Scientist: What surface of the target does this binder cover?

Colleague: A patch of strands and loops, with aromatic side chains and several acidic ones, on a C-type lysozyme inhibitor domain-containing protein from Rhizobiaceae. Nothing here is measured; structures and outcomes alike are predictions.

Scientist: The target sequence is: MIRRLRVIAGLVAFAAPAMPAMAEDVPTAVYKCDGGSTFTVRFENDTAYVSFPDGKTYDLPVAISGDGFRYEADGVELRGRGEDATLTVPGTAPLVCRAEDAD

The starting 91-residue minibinder, our first parent sequence, is: QRELRRRYRRAFARLSDEEIRAALGTDAGNQIQAYFMFNDFSGSTPEEVIERILRLVARSAERRGLDPEESARRIRPLLEEALREEGLLPQ

Folding the sequences together gives this model.
Amino acid sequence: MIRRLRVIAGLVAFAAPAMPAMAEDVPTAVYKCDGGSTFTVRFENDTAYVSFPDGKTYDLPVAISGDGFRYEADGVELRGRGEDATLTVPGTAPLVCRAEDAD
Amino acid sequence: QRELRRRYRRAFARLSDEEIRAALGTDAGNQIQAYFMFNDFSGSTPEEVIERILRLVARSAERRGLDPEESARRIRPLLEEALREEGLLPQ
């Protein structure tokens, strides 16, 4: 039995582009704050959608910032950089928060 | 995934807020940071990561009445250079 050596013409295997972006295009953070508060933010359509476990929500359009990100409406403000953020609601002390690591 | 996220975070931290605003032609805040920090890039090549970010930038430009192709064209070289400097793209 004699095995033939095959010379295979080089095929360029292109990695298929990852085209379906819809599943991975809504960045989401879970913030844990000093004092034990927590909330979730979806960043979609230039808006931060803030949701608290008690059902309270804020829809915050993107706002002018000289440093980091900022979203604001009606005196409610989410501002931050990297994993850090501050949420301010009128009449309350600011919440100083850090995003949970995804793993 | 956590290590890959850290590499992208380091790469994109090279972009200043001023560079991003200058490229996008708007002061609409820096939503692009959220794309770096909180998106899941597992399963994507660095080239695919750039394309995903560019689509988000283009959608943002369109919502703001800006030219989406121009906004994407202006930010793209900044993203590519950041990834090259981190070693995620070849020189």

Binder Arg21 grazes target Ser65 and Gly66, while Arg63 hydrogen-bonds to target Asn45 and salt-bridges Asp46. Is binding preserved in the R21T/R63Q variant?

Colleague: No, it's predicted to be reduced. No reliable pose emerges. Losing the salt bridge may matter, but the mutations aren't separated.

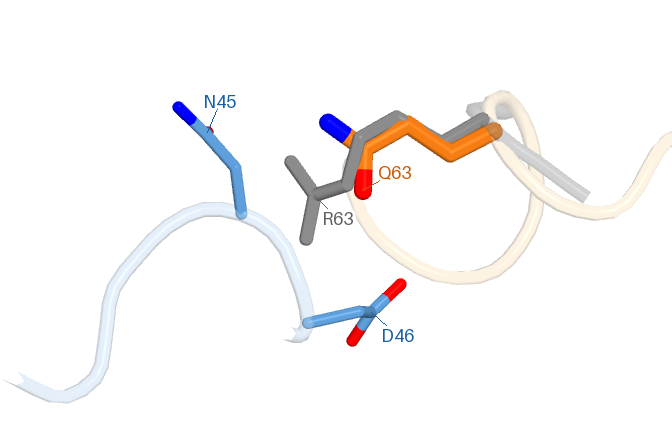
R63Q overlaid on the parent's pose near target Asn45 and Asp46, with the old side chain gray, the new orange and target residues blue. Dashes in these pictures mark polar contacts in a single prediction; a bond that most other predictions lack is treated as absent in the text.

Scientist: Binder Gln33 rests on target Gly68, and Phe38 on target Pro27, Ala29, Phe43 and Ala99. Would Q33N/F38K hurt the binder's grip?

Colleague: Yes, it's expected to weaken binding. The pose is uncertain, but lysine's charge plausibly suits that nonpolar patch poorly.

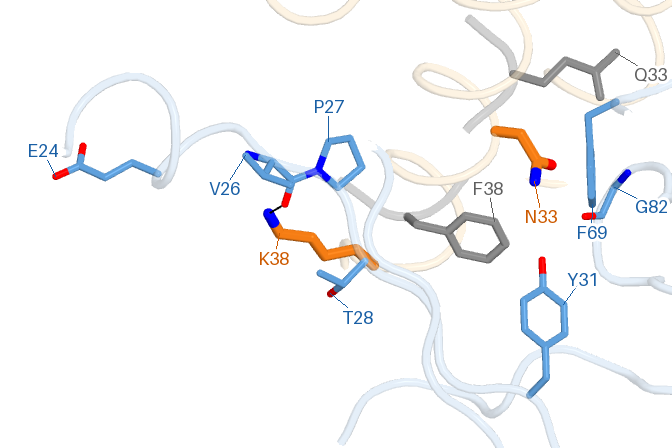
F38K and Q33N, with target residues including Pro27, Tyr31 and Phe69.

Scientist: Binder Gln31 hydrogen-bonds to target Asp46's backbone, and Arg52 pairs with target Asp25. Would Q31N/R52Y bind better or worse than the parent sequence?

Colleague: Worse, by prediction. Without a dependable pose, the lost charge pair is only a suspect.

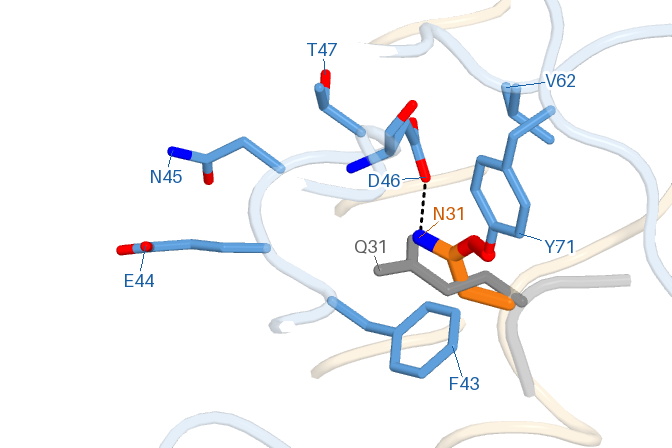
Q31N near target Asp46, Val62 and Tyr71.

Scientist: I'm considering ordering D40L/E48F, though neither original residue steadily touches the target. Does it bind better or worse?

Colleague: Worse; predicted binding drops. Its placement is unresolved, and contacts don't explain the loss.

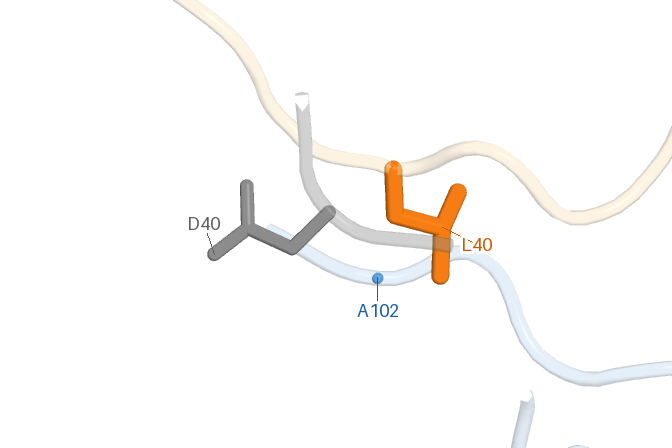
D40L overlaid on the parent's pose near target Ala102.

Scientist: How does E48Y/R63K fare, changing that free glutamate and the arginine holding target Asn45 and Asp46?

Colleague: Far worse in the predictions, with no trustworthy pose. Lysine may not reproduce arginine's hydrogen bonds, though E48Y could contribute too.

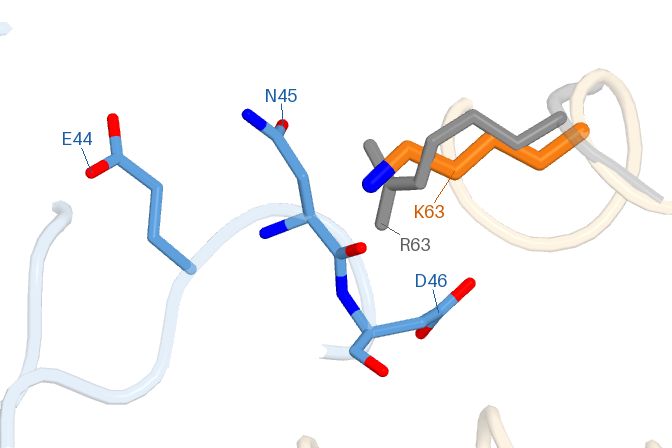
R63K overlaid on the parent's pose near target Glu44, Asn45 and Asp46.

Scientist: In the binder's loops, Asp27 lies against target Ile64, and Asn39 brushes target Glu24, Asp25 and Pro27. Is binding preserved in D27P/N39A?

Colleague: Preserved and greatly improved, as modelled, so this becomes the parent sequence. Binder Pro27 meets target Val62 and Ala63, Thr26 reaches target Ile64, and Ala39 skims the target's own Pro27. Proline may stiffen the loop and suit this nonpolar stretch, but either mutation could be responsible.

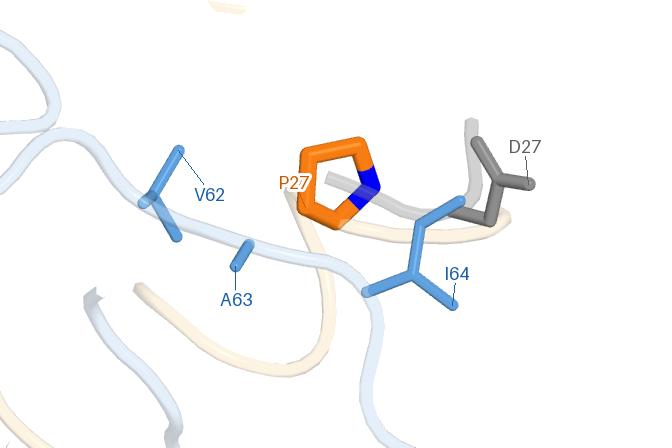
D27P beside target Val62, Ala63 and Ile64.

Scientist: Binder Arg63, on helix 4, still contacts target Asn45 and Asp46. Would R63M hurt the grip?

Colleague: Yes, predicted binding weakens. Methionine hardly reaches Asp46 and cannot form the salt bridge, the likely cost.

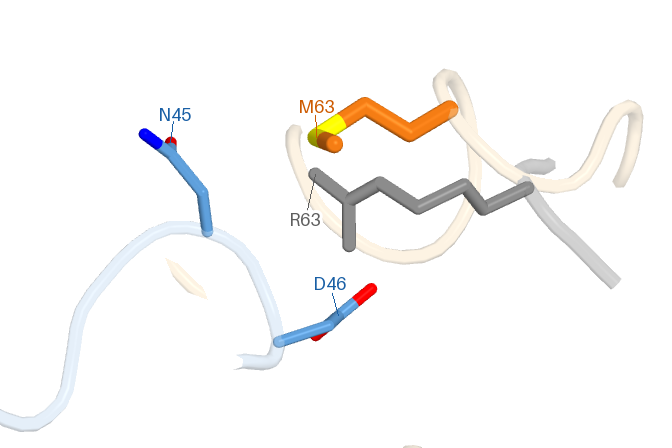
R63M beside target Asn45 and Asp46.

Scientist: Binder Arg2 touches target Asp103, and Phe38 covers the nonpolar patch. Would R2K/F38V bind better or worse?

Colleague: Far worse than the parent sequence, as computed. Lys2 gains a salt bridge to target Asp103, but Val38 loses target Ala99, suggesting it underfills the patch.

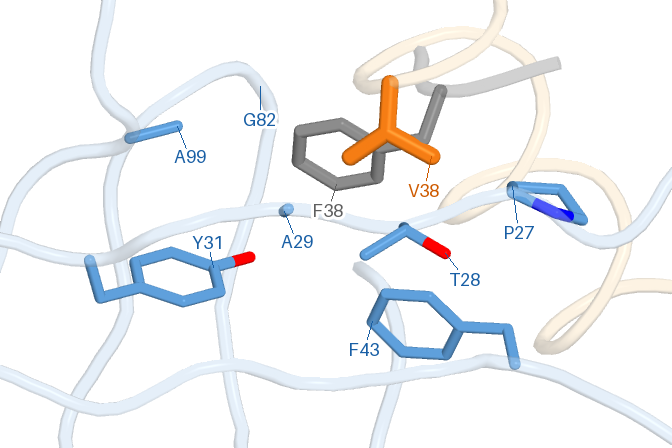
F38V near target Pro27, Ala29, Phe43 and Ala99.

Scientist: Binder Ala34, on helix 3, sits against target Phe43. If I order A34Y, should I expect better or worse binding?

Colleague: Neither; it's predicted to be about the same, so alanine stays. Tyrosine adds contact with target Pro27, perhaps offset by contacts lost nearby.

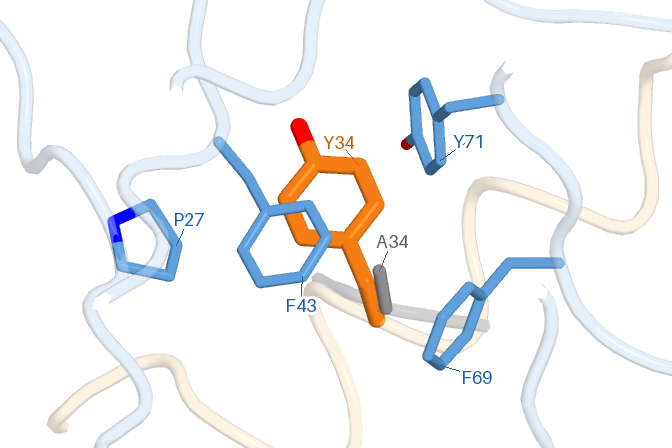
A34Y among target Pro27, Phe43, Phe69 and Tyr71.

Scientist: Binder Arg2 touches target Asp103, and Met37 lies on target Gly82 and Glu83. How does R2A/M37Q fare?

Colleague: It's predicted to fare better, and becomes the parent sequence. Ala2 keeps Asp103, Gln37 keeps Gly82, and binder Pro27 gains a backbone hydrogen bond with target Ser65. Glutamine may suit that polar edge, though its effect isn't isolated.

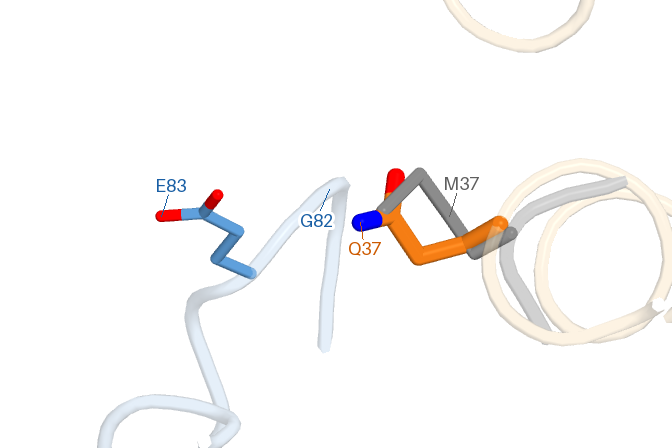
M37Q beside target Gly82 and Glu83.

Scientist: Binder Asn30 hydrogen-bonds to target Ser65's backbone; Tyr35 bonds to target Asp25 and leans on Pro27. Does N30H/Y35E preserve binding?

Colleague: No, predicted binding falls sharply. His30 bonds to the backbones of target Ser65 and Gly68, but Glu35 loses the Asp25 bond and lies near target Asp46, probably repelling it.

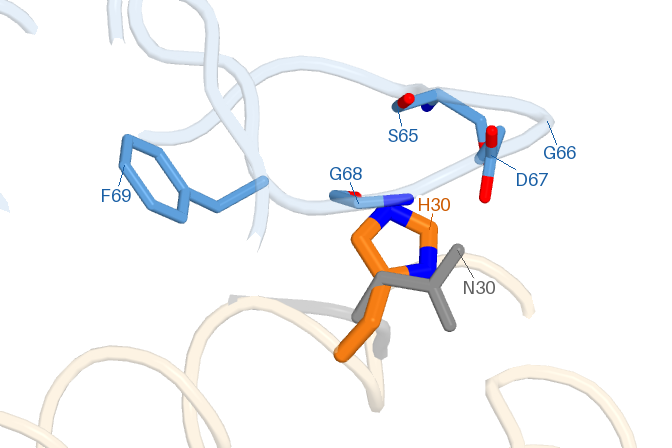
N30H beside target Ser65 through Phe69.

Scientist: Binder Arg55 has no lasting target contact, while Ser60 hydrogen-bonds to target Asp46. Would R55K/S60E hurt the grip?

Colleague: Yes, severely, by prediction. The binder shifts, and neither new residue holds the target. Asp46 plausibly disfavors an acid replacing its partner.

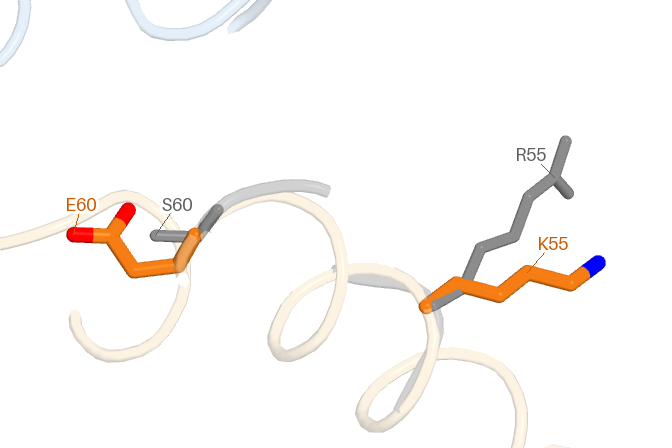
S60E and R55K, with the parent overlaid on the new pose and no target residue near enough to draw.

Scientist: Binder Gln31 now contacts target Asp46 and Val62, and Phe38's patch includes target Tyr31 and Phe69. Would Q31N/F38K bind better or worse?

Colleague: Far worse, as modelled. Asn31 bonds to the backbones of target Ala63 and Arg70. Lys38 bonds to target Gly82's backbone but loses Tyr31, Phe69 and Ala99, probably a poor trade.

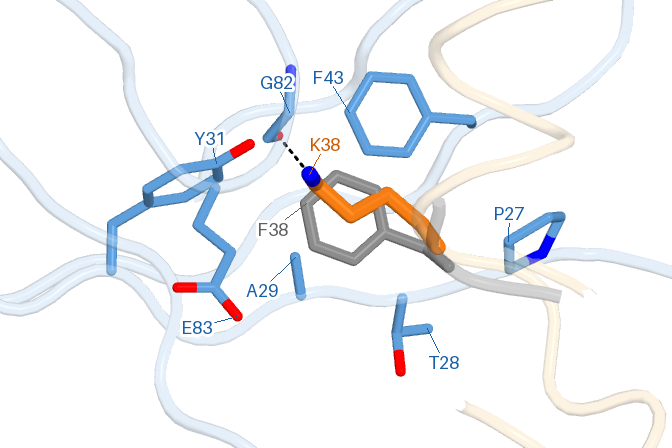
F38K near target Tyr31, Phe43 and Gly82.

Scientist: Suppose I order R63Q alone, replacing the partner of target Asn45 and Asp46. Better or worse?

Colleague: Worse; computed binding drops. Glutamine only brushes both, again suggesting that arginine's reach and charge matter.

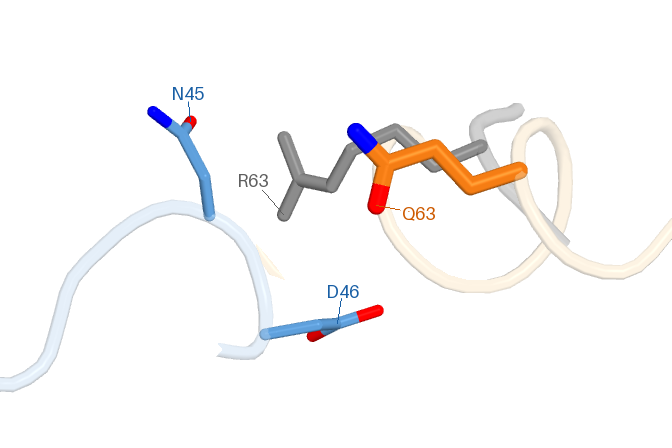
R63Q beside target Asn45 and Asp46.

Scientist: Binder Arg5 salt-bridges target Asp103, and Arg64 grazes target Asp46 and Val62. How does R5E/R64V fare?

Colleague: Much worse in the predictions. Glu5 loses the bridge, and Val64 skims target Val62 and Ile64. Shedding positive charge likely suits this acidic surface poorly.

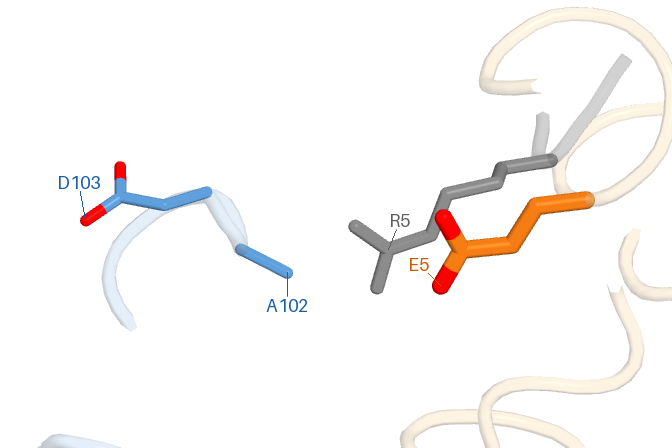
R5E near target Ala102 and Asp103.

Scientist: Binder Gln31 hydrogen-bonds to target Asp46 and touches Val62. Is binding preserved with Q31N alone?

Colleague: Preserved and improved, by prediction, making this the parent sequence. Asn31 keeps Val62 and leaves Asp46; a shorter polar side chain may fit more easily. That points to F38K as the liability in Q31N/F38K.

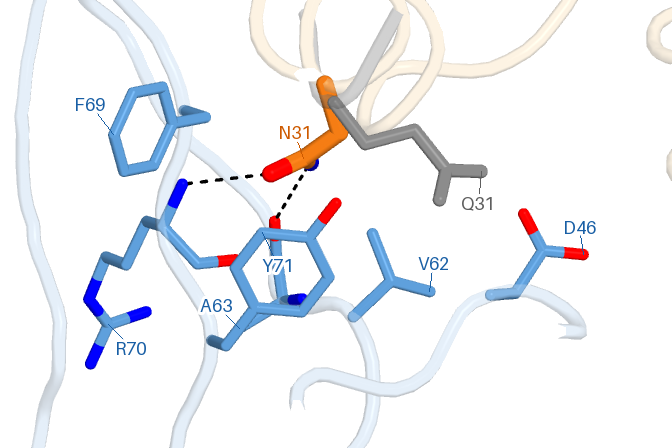
Q31N near target Asp46, Val62 and Ala63.

Scientist: Would N31L, replacing that asparagine against target Val62, hurt the grip?

Colleague: Yes, it's expected to weaken binding greatly. Leucine touches target Val62 and Asp46, perhaps crowding the acid with a group that cannot hydrogen-bond.

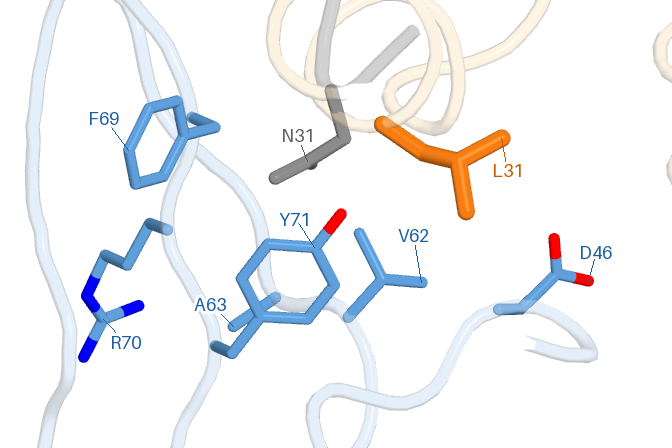
N31L near target Asp46, Val62 and Phe69.

Scientist: Binder Arg59 lies against target Glu24. Would R59M bind better or worse?

Colleague: Worse than the parent sequence, as computed. Methionine makes no lasting contact, and presumably forfeits attraction to that acidic loop.

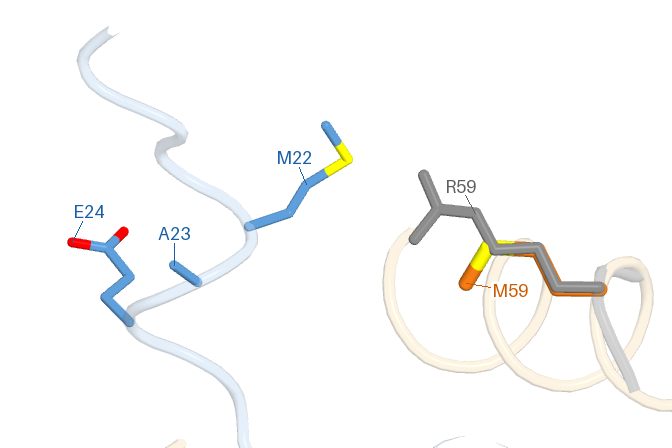
R59M near target Met22, Ala23 and Glu24.

Scientist: Binder Arg21 grazes target Ser65 and Gly66, and Ala39 rests on target Pro27. If I order R21P/A39E, does it bind better or worse?

Colleague: Far worse; predicted binding drops steeply, leaving no credible pose. Proline may disrupt helix 2, glutamate may repel nearby target acids, or both.

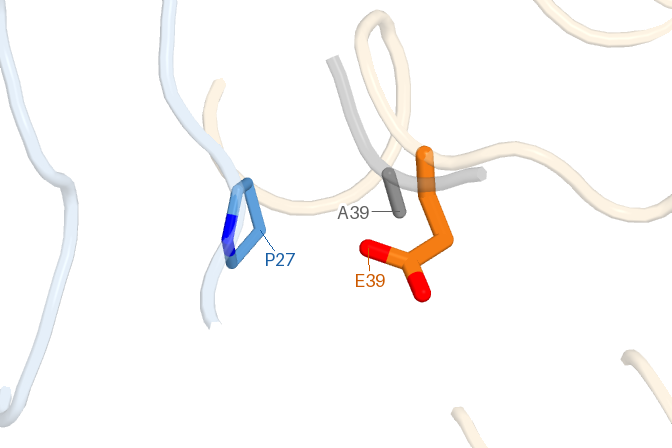
A39E beside target Pro27.

Scientist: Which design comes out best overall?

Colleague: The one carrying R2A/D27P/Q31N/M37Q/N39A, predicted to bind far better than the start, with a confidently modelled interface: QAELRRRYRRAFARLSDEEIRAALGTPAGNNIQAYFQFADFSGSTPEEVIERILRLVARSAERRGLDPEESARRIRPLLEEALREEGLLPQ

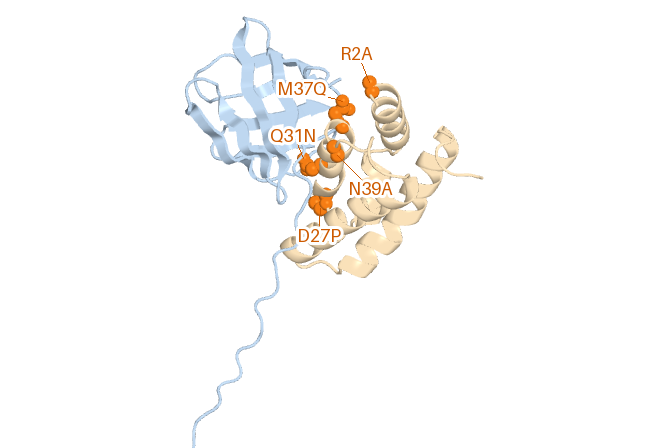
The final complex, with the target pale blue, the binder pale orange and side chains changed from the start as orange spheres.

Scientist: So what does this target want from a binder?

Colleague: The predictions favor a nonpolar center on helix 3. Binder Phe38 covers target Ala29, Tyr31, Phe43, Phe69 and Ala99, supported by Ala34, where tyrosine is tolerated, and by Tyr35, which meets target Asp25 and Pro27. Binder position 31 prefers asparagine to glutamine or leucine. Binder Pro27 with Ala39, and Ala2 with Gln37, are favored as pairs.

Around that center, they favor positive charges and hydrogen-bond donors facing the target's acids. The clearest cases are binder Arg63 at target Asn45 and Asp46, and Arg59 at target Glu24. Paired mutations also hint at keeping Arg52 for target Asp25, and Ser60 and Arg64 for target Asp46. They disfavor a small or charged residue at binder position 38, neutral replacements for Arg59 or Arg63, and new glutamates near the acidic loops, though each of those glutamates comes with a second mutation.